# Mutational analysis of a minibinder against a Burkholderiales transcriptional regulator

Among the target residues that line the site studied here, only one is a tryptophan. It sits in a loop between a valine and a proline, and its broad aromatic face offers a binder a large nonpolar surface. Around it lie threonines, a leucine, an isoleucine and several arginines, so the site combines greasy patches with positive charge. The target is a transcriptional regulator from Burkholderiales, and the chain shown may be one domain of it.

Target sequence: MKLHTYLSQERGRAAMLARALRVKPPTISEWRRGVKRVPITQCLPIERATGGEVTRADLRDDWRTVWPDYKQKPSKRK

Starting binder, a minibinder of 89 residues: SPGLSPEERERERRAQEALRREAAEYVMDAFEEKAPPGEADPRKREEALEEILRDLEEDPAFKESAPSYQRGAYEEAREMLREARRALQ

The tryptophan is Trp67 of the target, between Val66 and Pro68. In the starting model, the binder's first helix placed Leu19 against the target's Thr65 and Val66, Glu22 against Ile40 and in a salt bridge with Arg60, and Tyr26 against Thr41. In its third helix, Ala61 met Leu44 and Glu64 paired with Arg56. Ala66, in the following loop, packed on Val66 and shared a backbone-to-backbone hydrogen bond with it, while Tyr69 in the fourth helix covered Ile40. All structures and effects described below were computed from models of the interface; none was measured by experiment. Each mutant was compared with the current lead, which at first was the starting design.

## 1. Y26H with E64I

The first mutant combined Y26H in helix 1 with E64I in helix 3. Tyr26 had rested on the target's Thr41, and Glu64 had formed a salt bridge with Arg56. With both mutations made, affinity for the target was predicted to decrease greatly, and the current lead was kept. Neither new side chain could be placed reliably in the model. Histidine is smaller and more polar than tyrosine, and isoleucine cannot pair with an arginine, so either change may have contributed; the pair does not separate them.

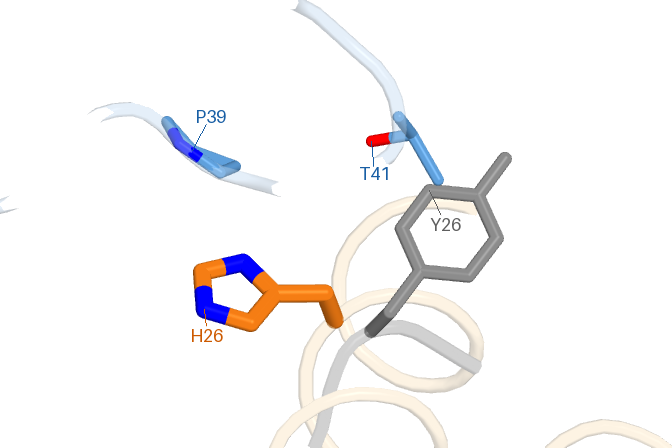
Y26H in close-up, laid onto the earlier design's pose, with the old side chain in gray, the new one in orange and the target's Pro39 and Thr41 in blue. The close-ups each come from a single predicted structure, whose polar contacts are dashed; some don't hold up in repeat predictions, and the text doesn't count them.

## 2. A66E

The second mutant carried A66E, in the loop after helix 3. Ala66 had packed on the target's Val66 and joined it through a backbone-to-backbone hydrogen bond. With A66E in place, the binder was predicted to underperform the current lead by a wide margin, and the mutation was dropped. The model gave no dependable position for Glu66. A likely reason is that a long, charged side chain suits a nonpolar neighbour such as Val66 poorly.

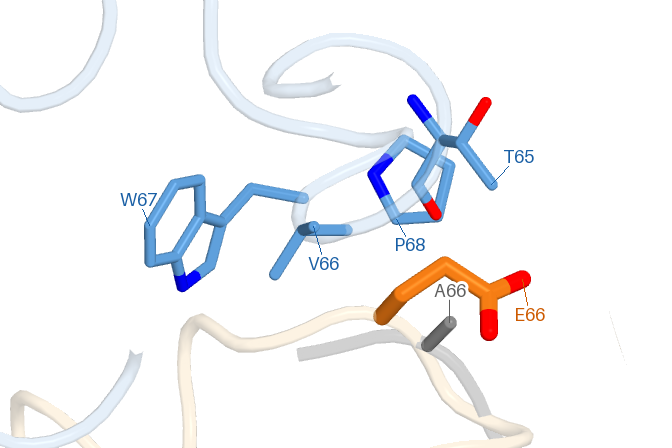
A66E laid onto the earlier design's pose, shown with the target's Thr65, Val66, Trp67 and Pro68.

## 3. Y26H with A66E

Here Y26H and A66E were made together. The residues replaced were Tyr26, which lay on the target's Thr41, and Ala66, which was bound to Val66 by packing and by its backbone. The double mutant was predicted to grip the target far less tightly, and the lead did not change. Both new side chains lacked a trustworthy placement. Since A66E alone had already been predicted to be very costly, the likeliest reading is that it weighed heavily here too, and the result says little about Y26H.

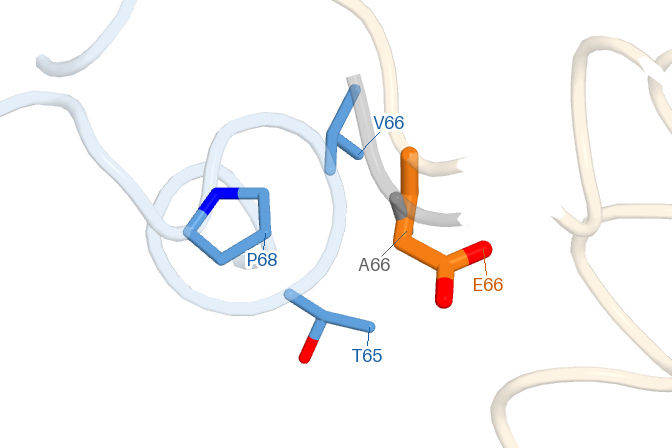
A66E in close-up, with the target's Thr65, Val66 and Pro68.

## 4. E22W

The mutation E22W fell in the middle of helix 1. Glu22 had packed on the target's Ile40 and formed a salt bridge with Arg60. In the event of E22W, affinity was predicted to decrease greatly, so Glu22 was retained. The tryptophan could not be located with confidence. It carries no charge to offer Arg60, and this loss is the probable cause, although its bulk may also have been hard to fit.

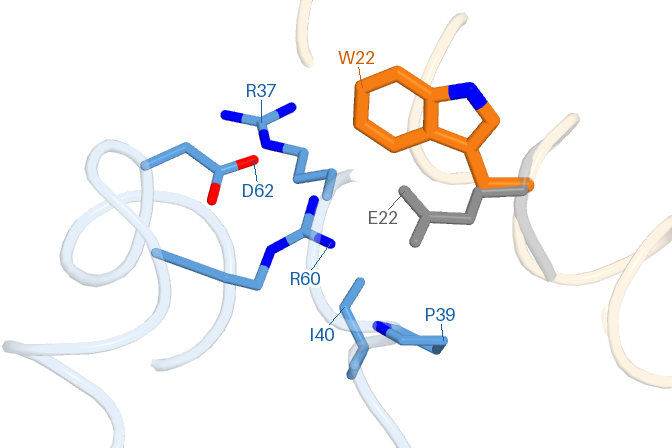
E22W laid onto the earlier design's pose, with the target's Arg37, Pro39, Ile40, Arg60 and Asp62.

## 5. A30E with A66E

This mutant joined A30E, near the end of helix 1, to A66E in the loop. Ala30 had made no lasting contact with the target, whereas Ala66 had held Val66 through packing and a backbone hydrogen bond. With both mutations in place, the binder was predicted to fall far short of the current lead, which stood. Neither glutamate settled into a reliable position. The result agrees with the A66E single mutant, and the charge set beside Val66 probably accounts for much of it; the effect of A30E remains unknown.

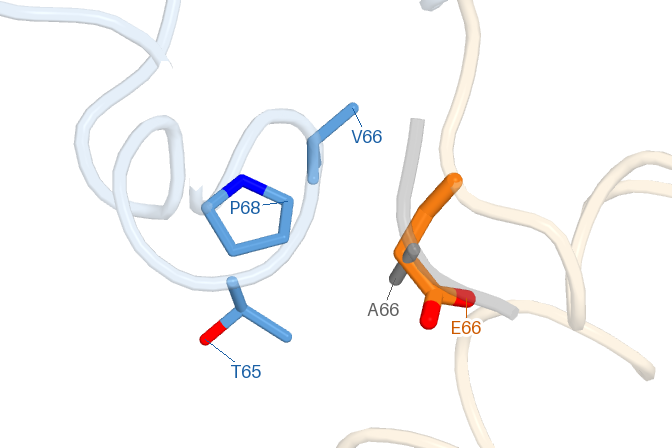
A66E in close-up, with the target's Thr65, Val66 and Pro68.

## 6. L19F

L19F exchanged one nonpolar side chain for another in helix 1. Leu19 had packed on the target's Thr65 and Val66. The L19F form was predicted to grip the target less tightly, a plain loss though not among the largest, and Leu19 stayed. No firm placement emerged for the phenylalanine. Because both residues are nonpolar, the difference more likely lies in size and shape, with the flat ring fitting less well than the compact leucine.

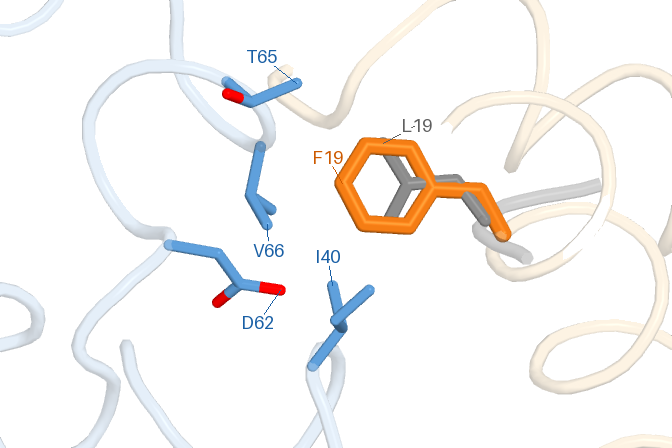
L19F in close-up, with the target's Ile40, Asp62, Thr65 and Val66.

## 7. E39D

E39D shortened an acidic side chain in a binder loop. Glu39 had no steady contact with the target. In the event of E39D, affinity was predicted to increase, by a clear but not large step, and the mutation was carried forward into a new current lead. Asp39 did not contact the target either. Elsewhere, Ala61 now packed on the target's Thr41. The charge was unchanged, and the contacts do not explain how residue 39 brought about the gain.

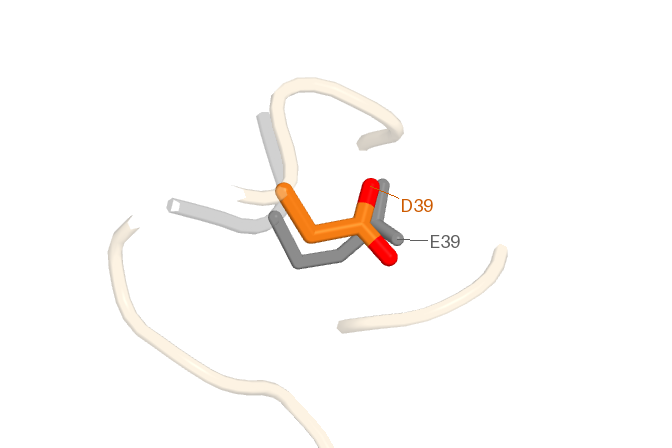
E39D in close-up, with the old binder laid onto the new pose and no target residue near enough to be drawn.

## 8. E64I with S65A

Two neighbouring residues were changed together: E64I at helix 3 and S65A in the loop beside it. In the current lead, Glu64 packed on the target's Leu44, its earlier salt bridge with Arg56 no longer among the modelled contacts. Ser65 only grazed Ile40, Val66 and Trp67. With both mutations in place, the binder was predicted to outperform the current lead by a wide margin, and both were carried forward with E39D. Ile64 kept Leu44 and added Trp67, Ala65 kept the same light contacts, and Ala66 gained Pro68. A nonpolar side chain probably suits Leu44 and Trp67 better than a charged one, but the share due to S65A was not isolated.

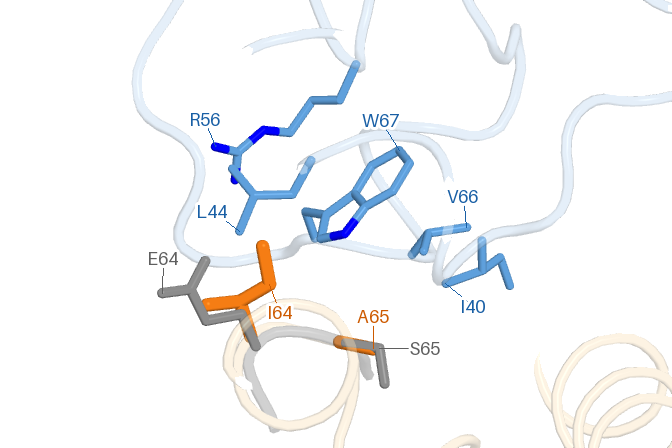
E64I and S65A in close-up, with the target's Ile40, Leu44, Arg56, Val66 and Trp67.

## 9. P60G

P60G replaced a proline in helix 3 of the new lead. Pro60 had made only light contact with the target's Leu44 and Arg48. The P60G form was predicted to grip the target far less tightly, and Pro60 was kept. Gly60 had no reliable placement. So large a loss from so slight a contact suggests a role in the binder's own shape: glycine has no side chain and is much more flexible than proline.

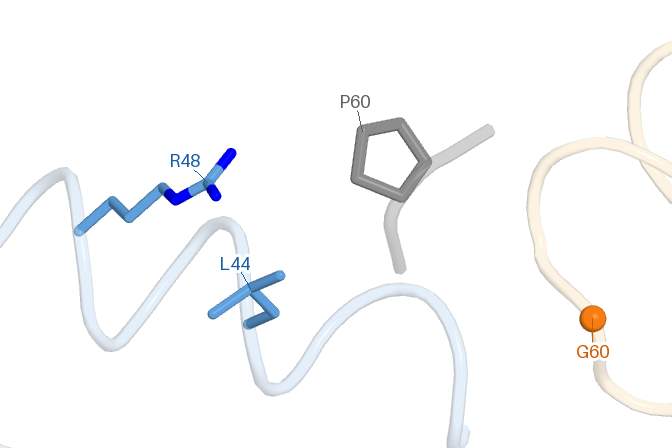
P60G laid onto the earlier design's pose, with the target's Leu44 and Arg48.

## 10. A61I with F62Y

This mutant paired A61I with F62Y, side by side in helix 3. Ala61 had packed on the target's Thr41, Leu44 and Pro45, while Phe62 had lightly touched Thr41. In the event of both mutations, affinity was predicted to decrease greatly, and neither was adopted. Ile61 kept all three of its neighbours, but Tyr62 had no steady contact, and the packing of Ile64 on Leu44 and of Ala66 on Val66 disappeared. Added bulk at 61 or added polarity at 62 may have disturbed the fit nearby; the two cannot be told apart.

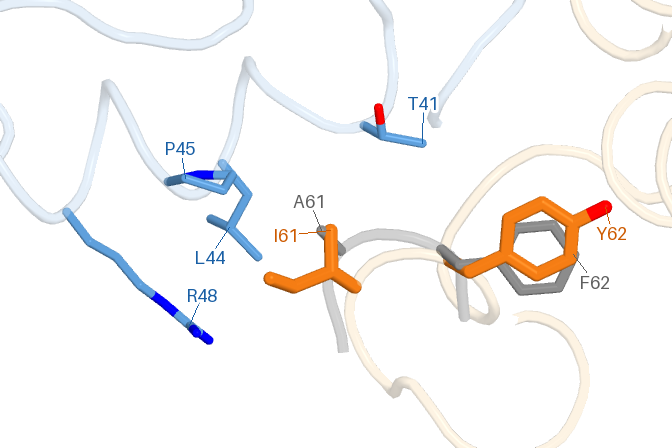
A61I and F62Y in close-up, with the target's Thr41, Leu44, Pro45 and Arg48.

## 11. E22V with Y26Q

Two positions on helix 1 were altered at once, by E22V and Y26Q. Glu22 had packed on the target's Ile40 and paired with Arg60, though it also lay near the like-charged Asp62. Tyr26 had covered Thr41. With both mutations in place, the binder was predicted to underperform the current lead by a wide margin, and the lead was unchanged. Neither replacement was positioned with confidence. Valine gives up the charge that Arg60 can pair with and glutamine gives up an aromatic ring, so both losses are plausible causes.

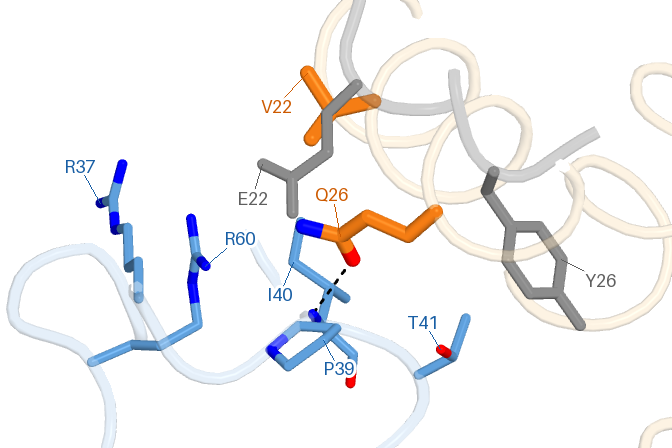
E22V and Y26Q in close-up, with the target's Arg37, Pro39, Ile40, Thr41 and Arg60.

## 12. Y26F

Y26F took only the hydroxyl group from Tyr26, which had packed on the target's Thr41. The Y26F form was predicted to grip the target about as tightly as the current lead, and tyrosine was retained. Phe26 still packed on Thr41, and Phe62 now did so as well. The ring therefore appears to supply most of what this position needs, with the hydroxyl adding little.

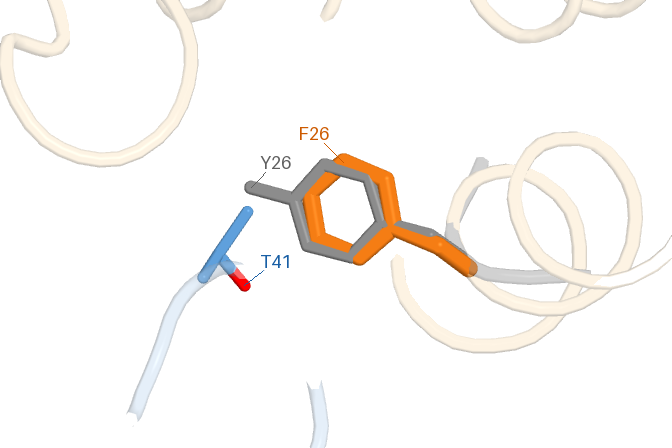
Y26F in close-up, with the target's Thr41.

## 13. E22Y with I64V

This mutant joined E22Y in helix 1 to I64V in helix 3. Glu22 had rested on the target's Ile40 and formed a salt bridge with Arg60, with Asp62 close by; Ile64 had packed on Leu44 and Trp67. In the event of the two mutations, affinity was predicted to decrease greatly, and the lead stood. The model left both new side chains uncertain. The missing negative charge opposite Arg60 is a likely contributor, while the effect of trimming Ile64 to valine cannot be judged from this pair.

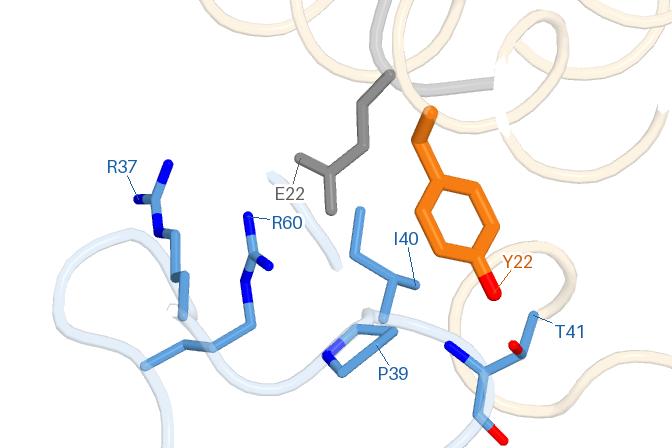
E22Y laid onto the earlier design's pose, with the target's Arg37, Pro39, Ile40, Thr41 and Arg60.

## 14. Q16M

Q16M lay near the start of helix 1, where Gln16 had only brushed against the target's Thr65. With Q16M in place, the binder was predicted to match the current lead, and Gln16 was kept. Met16 made the same faint contact with Thr65. The position probably lies at the edge of the interface, where exchanging a polar side chain for a nonpolar one of similar length matters little.

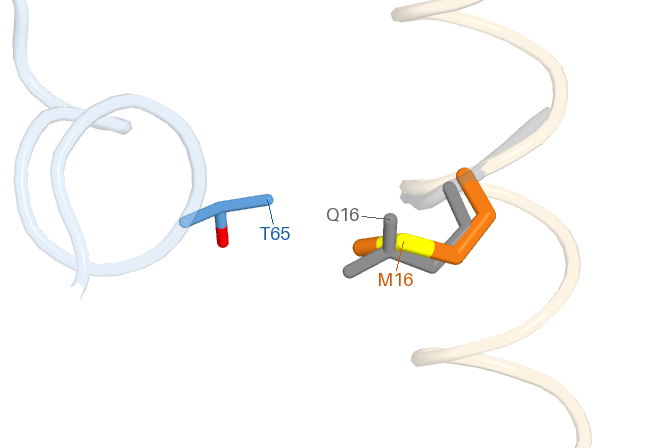
Q16M in close-up, with the target's Thr65.

## 15. Y69T

Y69T replaced an aromatic residue in helix 4. Tyr69 had packed on the target's Ile40. The Y69T form was predicted to grip the target far less tightly, and Tyr69 stayed. Thr69 was not placed reliably. Threonine is much smaller and has no ring, so it probably leaves Ile40 poorly covered.

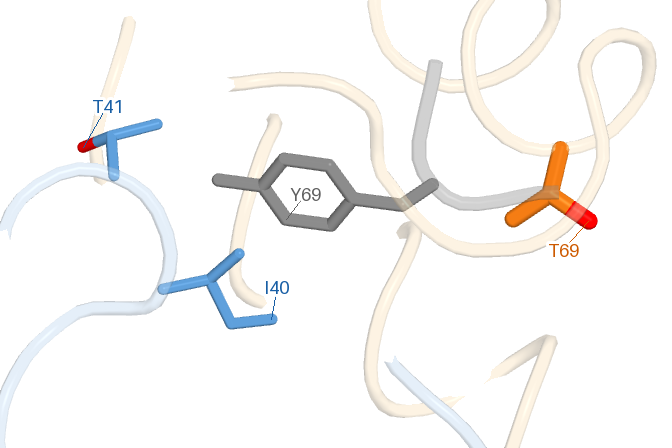
Y69T laid onto the earlier design's pose, with the target's Ile40 and Thr41.

## 16. P60L with Y69H

Here P60L in helix 3 was combined with Y69H in helix 4. Pro60 had lightly touched the target's Leu44 and Arg48, and Tyr69 had packed on Ile40. In the event of both mutations, affinity was predicted to decrease greatly, and both were dropped. Neither Leu60 nor His69 had a dependable position. Histidine's smaller, more polar ring may cover Ile40 less well, but the loss of proline could equally have mattered.

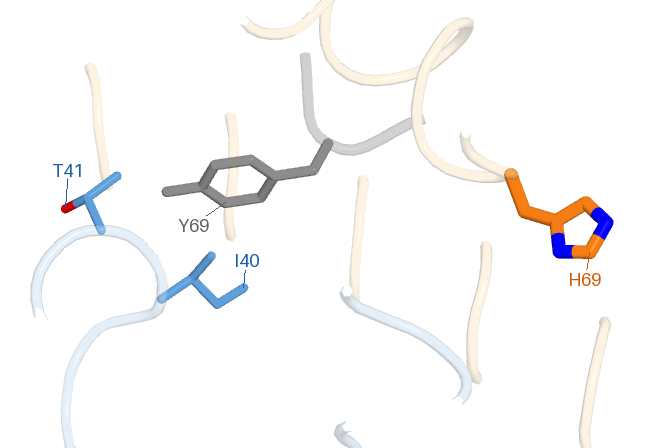
Y69H laid onto the earlier design's pose, with the target's Ile40 and Thr41.

## 17. A66P

A66P returned to the loop after helix 3. Ala66 now packed on the target's Val66 and Pro68 and still held its backbone-to-backbone hydrogen bond with Val66. With A66P in place, the binder was predicted to underperform the current lead by a wide margin, and alanine was kept. Pro66 still packed on Val66, but the hydrogen bond and the contact with Pro68 were gone, as was Leu19's packing on Thr65 and Val66. Proline's backbone is less able to form hydrogen bonds, which probably explains part of the loss.

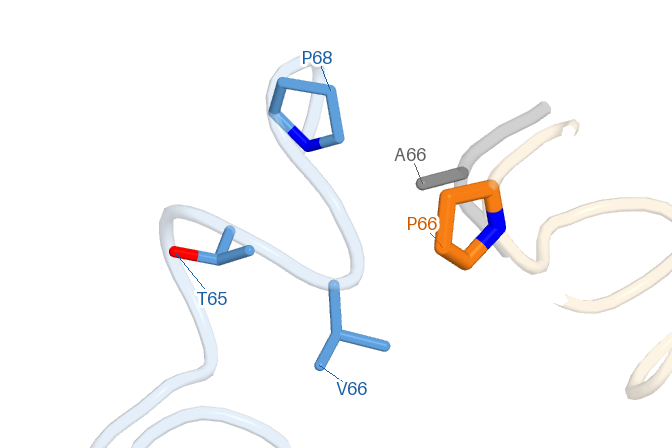
A66P in close-up, with the target's Thr65, Val66 and Pro68.

## 18. M28R with I64M

This mutant combined M28R in helix 1 with I64M in helix 3. Met28 had no steady contact with the target, while Ile64 had packed on Leu44 and Trp67. The double mutant was predicted to grip the target less tightly, a plain rather than a large loss, and the lead remained. Arg28 also stayed clear of the target, and Met64 kept both of its neighbours, but Ala61 lost its packing on Pro45. Methionine's more flexible chain may fit less neatly than isoleucine, though M28R could also have contributed.

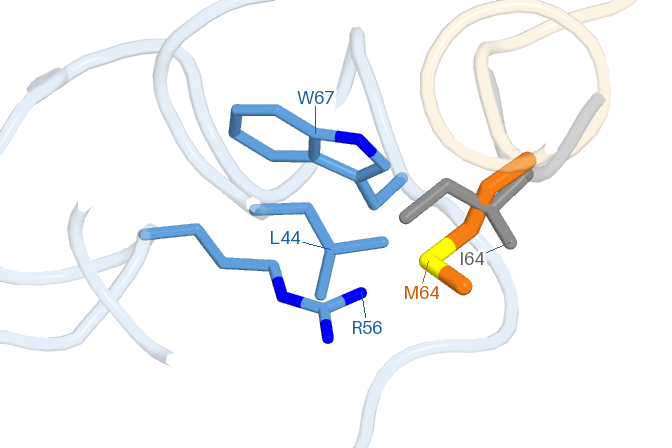
I64M in close-up, with the target's Leu44, Arg56 and Trp67.

## 19. F62W

F62W enlarged an aromatic side chain in helix 3. Phe62 had only lightly touched the target's Thr41. In the event of F62W, affinity was predicted to decrease greatly, and Phe62 was retained. Trp62 packed more firmly on Thr41, so this contact does not explain the loss. The extra bulk may have cost more in the surrounding fit than it gained at Thr41.

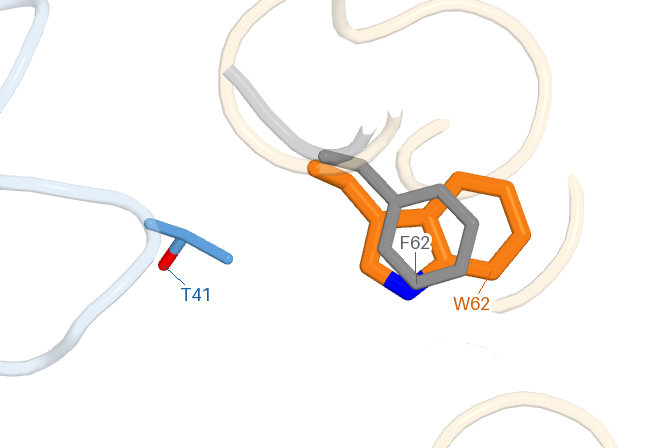
F62W in close-up, with the target's Thr41.

## The final design

The best design overall was the starting binder with E39D, E64I and S65A. It was predicted to bind far better than the start, with a confidently modelled interface.

Final binder sequence: SPGLSPEERERERRAQEALRREAAEYVMDAFEEKAPPGDADPRKREEALEEILRDLEEDPAFKIAAPSYQRGAYEEAREMLREARRALQ

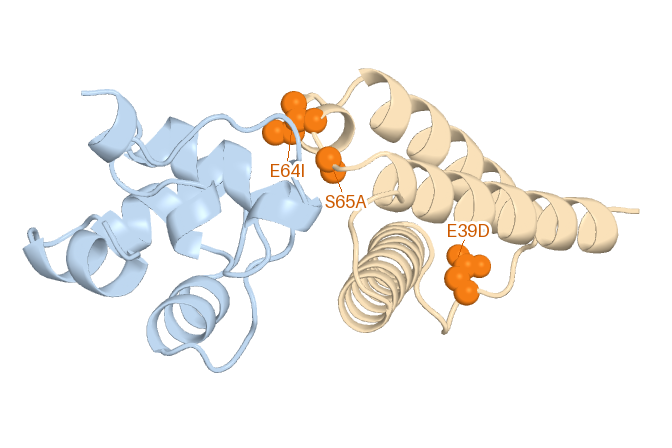
The whole final complex, with the target in pale blue, the binder in pale orange and the side chains that differ from the start as orange spheres.

## What this target wants from a binder

The predictions favor a mostly nonpolar interface with one well-placed negative charge. On helix 1, leucine at 19 suited the target's Thr65 and Val66 better than phenylalanine did. Glutamate at 22 should be kept for Arg60: tryptophan alone was very costly, and valine and tyrosine also failed, though only in pairs. Position 26 calls for an aromatic ring over Thr41. Phenylalanine served about as well as tyrosine, while histidine and glutamine appeared only in unsuccessful combinations.

On helix 3, a nonpolar residue at 64 is favored against Leu44 and Trp67. Isoleucine arrived together with S65A, so the credit is shared, and the evidence against valine and methionine is likewise confounded. Proline at 60 is best left alone, since glycine was very costly. Alanine at 61 packed well, and isoleucine there remains doubtful because it was tested only with F62Y. Phenylalanine at 62 should not be enlarged to tryptophan.

Position 66 wants a small residue whose backbone can bond with the target's Val66; both glutamate and proline were heavily penalized. Tyrosine at 69 is favored over Ile40, and threonine is a poor substitute. Position 16 seems tolerant, at least of methionine. Finally, E39D shows that a residue without target contact can still matter in the predictions, for reasons the contacts leave open. What to avoid, above all, is charge beside Val66, loss of the negative charge facing Arg60, and bulk added for the sake of one more contact.